A phenylalanine between two cysteines marks this site on a bacterial glutaredoxin, a small redox protein. The binder is an antibody Fv. Every structure and outcome here comes from a model's prediction rather than an experiment.

Target sequence: MAANIEIYTWSTCPFCIRAKALLDKKQAEYQEYTIDGDDVEREKMAKRANGRRSLPQIFIKDQHIGGCDDLYELEDQGKLDQLLEV

Starting binder: VH: QVQLQQWGAGLLKPSETLSLTCAVYGGSLRNHRWSWIRQPPGKGLEWIGEISHSGRTTYNPSLKSRVTMSVDTSKNQFSLKVSSVTAADTAVYFCARRDDYLHGFDVWGKGTTVTVSS VL: QSVLTQPPSASGTPGQRVSISCSGSSSINDDGWVWWYQQLPGTAPKLLIFANDKRPSGVPDRFSGSKSGTSASLAISGLRSEDEADYYCAALDSDFTHWVFGTGTKVTVL

Co-folded model of the target and the binder:
Amino acid sequence: MAANIEIYTWSTCPFCIRAKALLDKKQAEYQEYTIDGDDVEREKMAKRANGRRSLPQIFIKDQHIGGCDDLYELEDQGKLDQLLEV
Amino acid sequence: QVQLQQWGAGLLKPSETLSLTCAVYGGSLRNHRWSWIRQPPGKGLEWIGEISHSGRTTYNPSLKSRVTMSVDTSKNQFSLKVSSVTAADTAVYFCARRDDYLHGFDVWGKGTTVTVSS
Amino acid sequence: QSVLTQPPSASGTPGQRVSISCSGSSSINDDGWVWWYQQLPGTAPKLLIFANDKRPSGVPDRFSGSKSGTSASLAISGLRSEDEADYYCAALDSDFTHWVFGTGTKVTVL
Repeated sequence: MAANIEIYTWSTCPFCIRAKALLDKKQAEYQEYTIDGDDVEREKMAKRANGRRSLPQIFIKDQHIGGCDDLYELEDQGKLDQLLEV
Repeated sequence: QVQLQQWGAGLLKPSETLSLTCAVYGGSLRNHRWSWIRQPPGKGLEWIGEISHSGRTTYNPSLKSRVTMSVDTSKNQFSLKVSSVTAADTAVYFCARRDDYLHGFDVWGKGTTVTVSS
Repeated sequence: QSVLTQPPSASGTPGQRVSISCSGSSSINDDGWVWWYQQLPGTAPKLLIFANDKRPSGVPDRFSGSKSGTSASLAISGLRSEDEADYYCAALDSDFTHWVFGTGTKVTVL
């Protein structure tokens, strides 16, 4: 059973592309919310993301992971595979 | 308003280790990334690397074998070491914040001139 | 390994528009972003443009950025003597991991 993964993005954001590339490499399924120019959705994201407004923001099992750098940090630590599993 | 203050020895001999420190005032190390960027005399900017508040680093591949960055969260500081310096390491060295929102370098130190004698 | 190429110099008279190009096919593409920095003589760089065409708070709207294909451009309209500086583009490498600065452009106000 796969973990619930959500990612907030802008359509042309290189950090969003890099984060999705890692998730795709893991063959993970995620729900993407592309929020270009939508300040209401960005504020909703920020409330879930402990006040962070940068893109992307990633949530696994409703826990705030952070952005692209935070996702790759988990991969470098060997912790990402465990988080992606139920 | 976030400000960066940097210091370190400015004159080195070849083979010595360059060591610089940057203190962050008026803000937290969290969520942002913290970089060192250098500029040889009369030349352009070269990114050296960045570090997170947790100590995770990413380095310019051309310098990676000689570069170590560290963070001291209790002092709100981060540091750069460059080993085995040569005259090619002569430059002004800047610390900079890579802002979480802008993803760009929005706050810079004033620079430290480092000269490696030939 | 990526290189961002800029013209070494550009010039104009007060009130004119000056444009600076930044080229680098591996770093500037449909998916990449370009940042621009201004460096006044003897000072640290200052962020002018992020995400291709956006200005941080406090940057005058006479500075504008654009990106098309493998090239980006910074334009300075209404050129002023205080705009005399070096200008650098920046982008991430093709993996979006490592920062690359452009070769730099000296803008002279005649």

Residues are numbered sequentially along each chain, not by an antibody convention. Each candidate is made from, and compared with, the best design so far, called the template.

## Candidate 1

Does light-chain W33S give the target a stronger partner than the template?

Result: No, a weaker one is predicted. This CDR-L1 tryptophan rests against target W10, C13 and P14 and hydrogen-bonds to the backbone of target T12. Serine keeps the bond but loses the packing. Light-chain W35 and A51 pick up some of that surface, apparently too little to replace a broad ring.

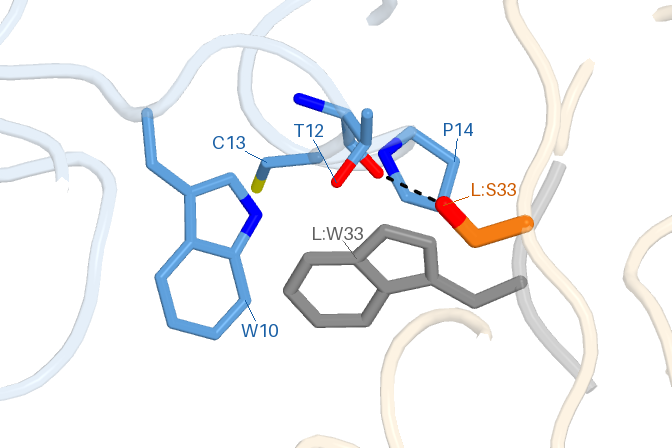
Light-chain W33S, with the old side chain gray, the new one orange, and target W10, T12, C13 and P14 blue. In every panel, a dashed line is a polar contact in that particular model; the text counts only contacts that most of the models share.

## Candidate 2

Could heavy-chain D100Y + light-chain D31M weaken the interaction?

Result: Yes, it is predicted to weaken it greatly. Heavy-chain D100, in CDR-H3, forms a salt bridge with target R52 and a hydrogen bond with target S54, while light-chain D31 touches target I17. The candidate cannot be placed reliably on the target. Losing the charge pair is a plausible cause, but neither edit is tested alone.

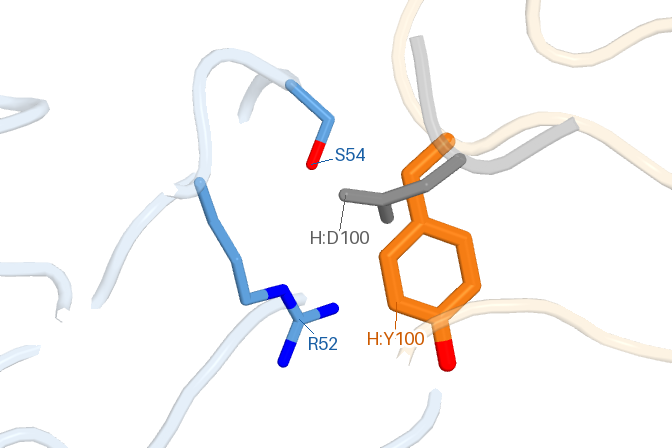
Heavy-chain D100Y, laid onto the template's pose, near target R52 and S54.

## Candidate 3

Is heavy-chain R98N favourable or unfavourable for binding?

Result: Strongly unfavourable, by prediction. This CDR-H3 arginine forms a salt bridge with target D69, which the shorter, neutral asparagine cannot reproduce. That may explain the decline, although the modelled complex is too uncertain to show new contacts.

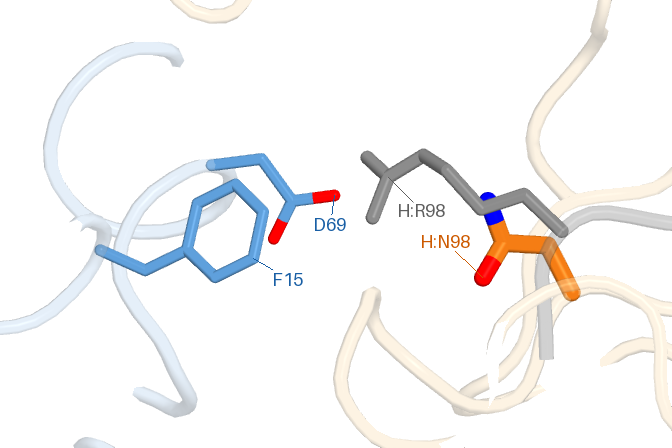
Heavy-chain R98N with target F15 and D69.

## Candidate 4

Does light-chain W33F improve or worsen binding?

Result: It worsens predicted binding. Phenylalanine lies against target T12, C13 and P14, but loses target W10 and the backbone hydrogen bond. Aromatic character alone seems insufficient, since tryptophan also offers greater reach and a hydrogen-bond donor.

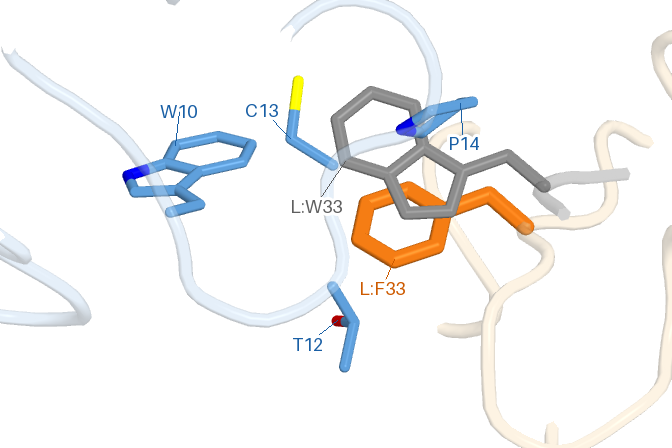
Light-chain W33F beside target W10, T12, C13 and P14.

## Candidate 5

Does light-chain D31N hurt or help binding?

Result: It helps, as modelled, and this candidate becomes the template. Asparagine touches target I17 from CDR-L1 just as aspartate does. Elsewhere, light-chain W33 gains a hydrogen bond to target T12, light-chain L92 meets target P14, and heavy-chain R98 meets target F15, while light-chain D95 loses its backbone bond to target R18. Removing the charge while keeping the shape may let nearby loops settle more closely.

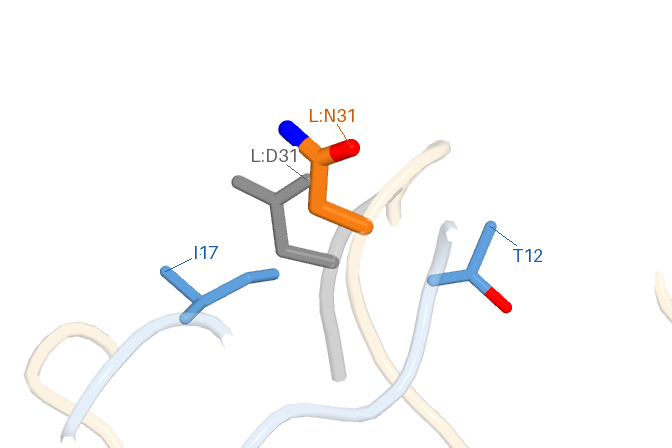
Light-chain D31N near target T12 and I17.

## Candidate 6

How would heavy-chain R33M + S52K change engagement with the target?

Result: It strengthens computed engagement, and both edits enter the template. In CDR-H2, the serine only grazes target E73, whereas lysine forms salt bridges with target D69, D70 and E73. In CDR-H1, methionine makes less contact with target D69 than arginine does. Target D69 also loses its bridge to heavy-chain R98 and its potentially repulsive approach to heavy-chain E50. A long, positive side chain plausibly suits this acidic helix, but the gain belongs to the pair.

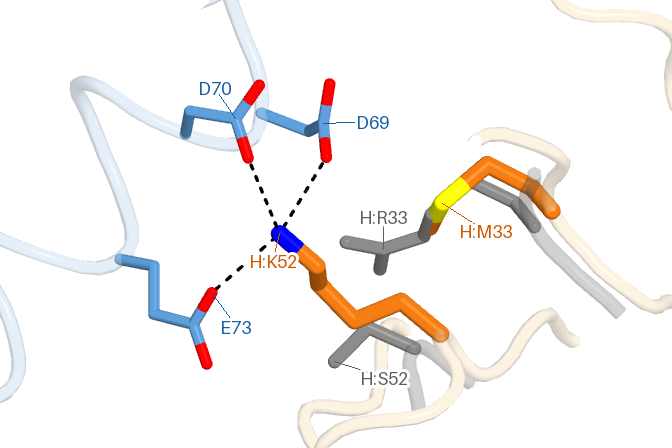
Heavy-chain R33M + S52K with target D69, D70 and E73.

## Candidate 7

Does light-chain L92M make the binder a stronger partner than the template?

Result: No, it is expected to be weaker. Either side chain at this CDR-L3 position contacts target P14 and F15, so the local contacts leave the result unexplained. Among several shifts elsewhere, light-chain W33 loses its bond to the target T12 backbone and heavy-chain Y101 trades target R53 for W10. Branched leucine may hold the interface more steadily than flexible methionine.

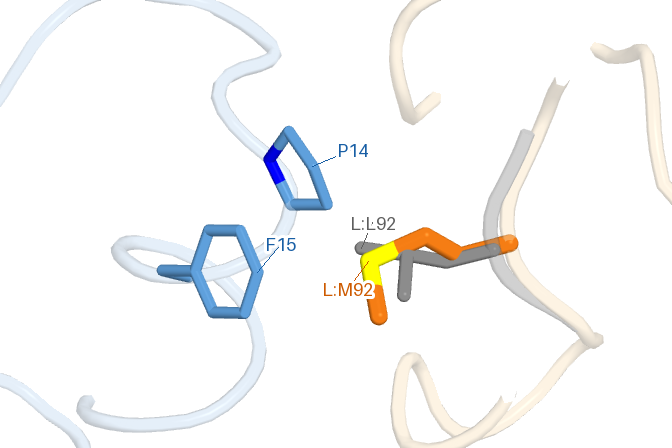
Light-chain L92M beside target P14 and F15.

## Candidate 8

Could light-chain D95K weaken the interaction?

Result: Unlikely; predicted binding stays similar, and the template keeps aspartate. Both before and after the edit, this CDR-L3 residue hydrogen-bonds to target R18 through its own backbone. A contact that does not use the side chain may explain why reversing the charge is tolerated.

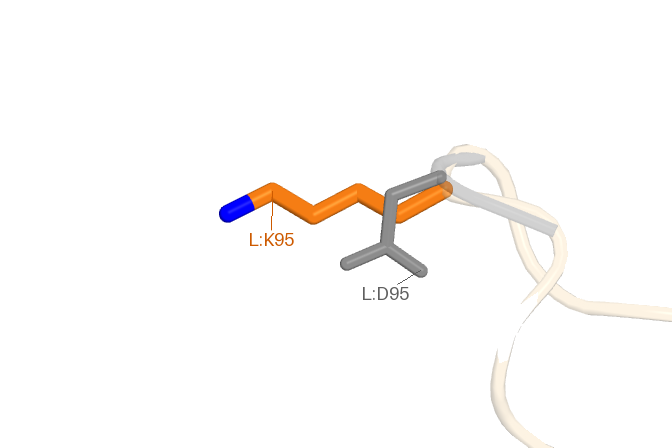
Light-chain D95K, with no target residue close enough to be drawn.

## Candidate 9

Is heavy-chain R56F favourable or unfavourable for binding?

Result: Favourable in the prediction, so it joins the template. The CDR-H2 arginine contacts target Y72 and E73 and forms a salt bridge with target D76, but sits near the positive target R18. Phenylalanine lies against target Y72, E73 and D76. Ring packing and relief from repulsion probably outweigh the loss of that bridge and of another between heavy-chain K52 and target D69.

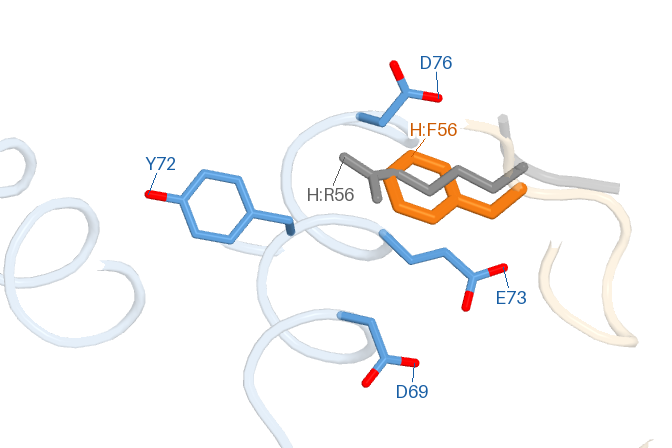
Heavy-chain R56F with target D69, Y72, E73 and D76.

## Candidate 10

Does heavy-chain F56A + light-chain F96M improve or worsen binding?

Result: It sharply worsens modelled binding. Alanine gives up target Y72 and D76 and only brushes target E73. In CDR-L3, methionine retains phenylalanine's contacts with target P14, I17 and R18, though light-chain T97 loses its hydrogen bond to target R18. The missing heavy-chain ring is the more visible loss, but either edit could contribute.

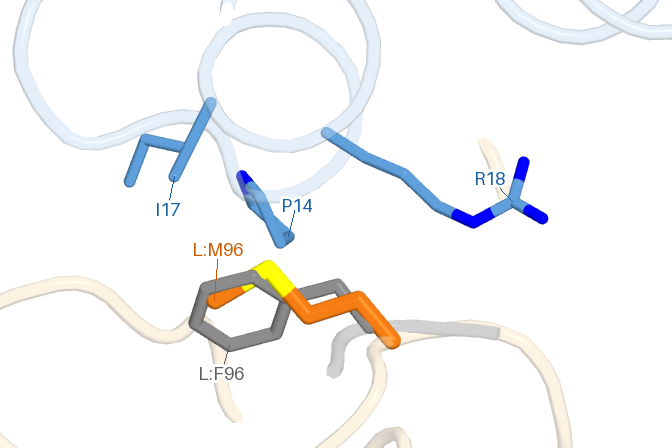
Light-chain F96M beside target P14, I17 and R18.

## Candidate 11

Does heavy-chain H103I hurt or help binding?

Result: It is predicted to hurt greatly. This CDR-H3 histidine rests on target F15 and hydrogen-bonds to the backbone of target L55. Isoleucine keeps the nonpolar contact but has no side-chain group to make the bond, and light-chain W35 loses touch with target F15. The position appears to need polarity as well as bulk.

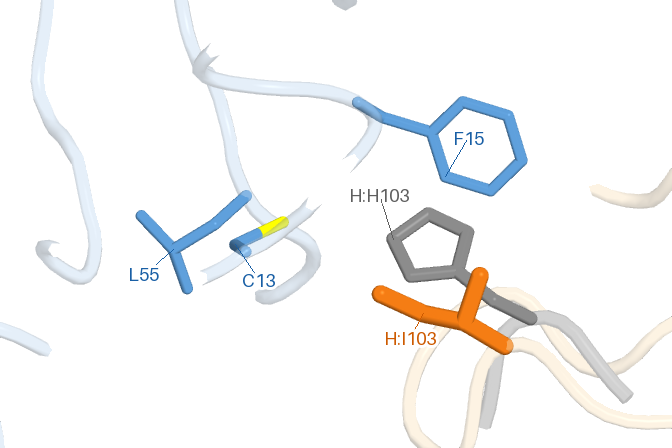
Heavy-chain H103I near target C13, F15 and L55.

## Candidate 12

How would heavy-chain M33K + K52I change engagement with the target?

Result: It greatly weakens computed engagement. Isoleucine loses the salt bridges to target D70 and E73 and scarcely reaches their helix. The new lysine and heavy-chain R98 both pair with target D69, but that lysine sits near target R52, and heavy-chain E50 again approaches target D69. Positive charge seems better placed at heavy-chain position 52 than at 33, although the edits are not separated.

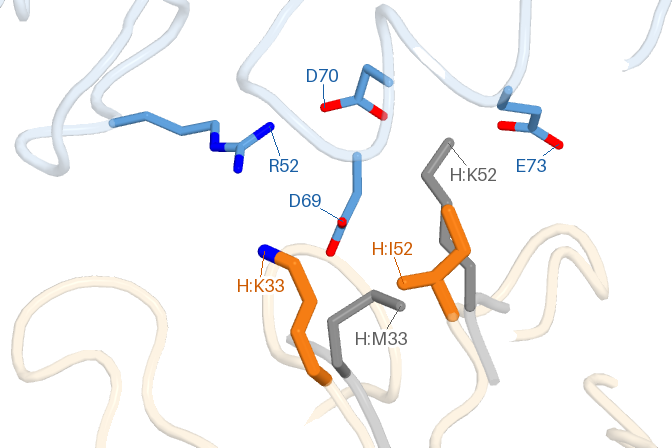
Heavy-chain M33K + K52I with target R52, D69, D70 and E73.

## Candidate 13

Does light-chain G32S give the target a stronger partner than the template?

Result: No, a roughly equivalent one is predicted, and glycine stays. This CDR-L1 glycine skims target T12, while serine makes no consistent target contact. A few contacts disappear elsewhere, including one hydrogen bond from light-chain W33 to target T12, apparently at little cost.

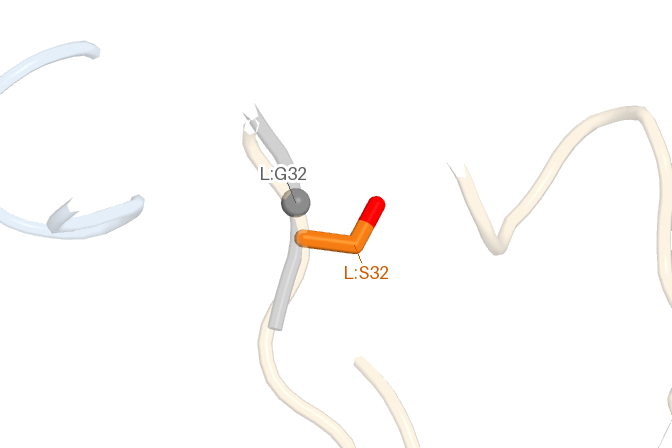
Light-chain G32S, with no target residue near enough to be shown.

## Candidate 14

Could light-chain W33F weaken the current template's interaction with the target?

Result: Yes, it is expected to weaken it. Tryptophan now contacts target W10, T12, C13 and P14, with two hydrogen bonds to the threonine. Phenylalanine loses both bonds and the contact with target W10. This echoes candidate 4, suggesting that the preference survives the edits made since.

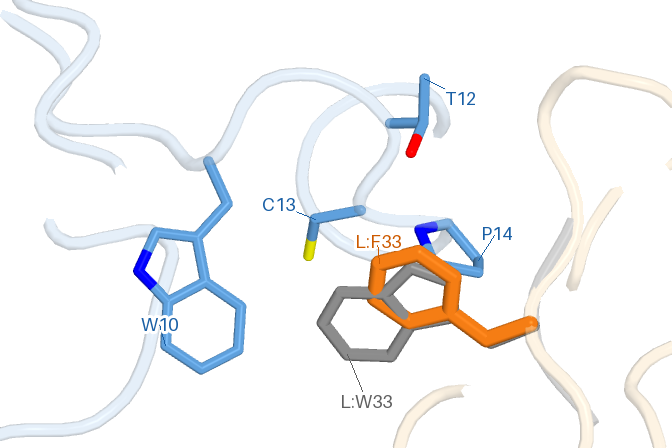
Light-chain W33F with target W10, T12, C13 and P14.

## Candidate 15

Is light-chain F96V favourable or unfavourable for binding?

Result: Unfavourable, as modelled. Valine keeps target P14 and R18 and gains target F15, but no longer reaches target I17. Light-chain T97 also loses its hydrogen bond to target R18. The short, branched side chain probably covers this helix less well than a ring.

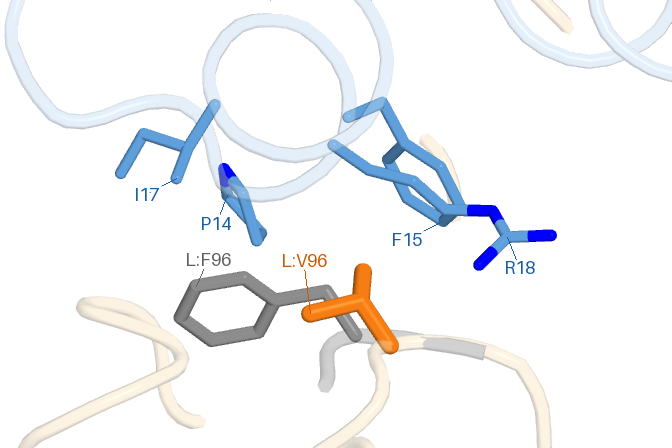
Light-chain F96V beside target P14, F15, I17 and R18.

## The final design

Candidate 9 is the overall best, carrying heavy-chain R33M + S52K + R56F and light-chain D31N. It is predicted to bind far better than the starting design, and its interface is modelled with confidence.

Final sequence: VH: QVQLQQWGAGLLKPSETLSLTCAVYGGSLRNHMWSWIRQPPGKGLEWIGEIKHSGFTTYNPSLKSRVTMSVDTSKNQFSLKVSSVTAADTAVYFCARRDDYLHGFDVWGKGTTVTVSS VL: QSVLTQPPSASGTPGQRVSISCSGSSSINDNGWVWWYQQLPGTAPKLLIFANDKRPSGVPDRFSGSKSGTSASLAISGLRSEDEADYYCAALDSDFTHWVFGTGTKVTVL

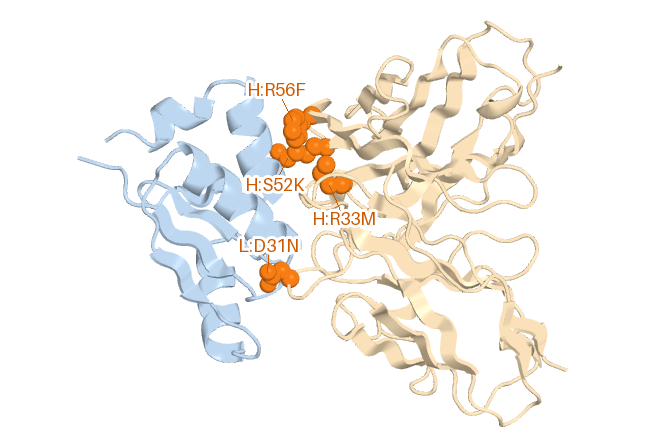
The whole final complex, with the target pale blue, the binder pale orange, and side chains that differ from the start as orange spheres.

## What this target wants

Along target W10 to R18, the predictions favour broad rings and close packing: light-chain W33 for reach and hydrogen bonding, light-chain F96 across the helix, and light-chain L92 against target P14 and F15. Neutral light-chain N31 is preferred to aspartate, and heavy-chain H103 combines packing on target F15 with a bond to the target backbone.

On the acidic helix, they favour heavy-chain K52 together with M33, and the ring of heavy-chain F56 against target Y72. They also support keeping heavy-chain R98 and, less certainly, heavy-chain D100 opposite target R52.

The predictions argue against shrinking these rings, replacing light-chain L92 with methionine, removing the polarity of heavy-chain H103, or moving the lysine from heavy-chain position 52 to 33. Light-chain positions 32 and 95 tolerate the edits tried, with no predicted gain.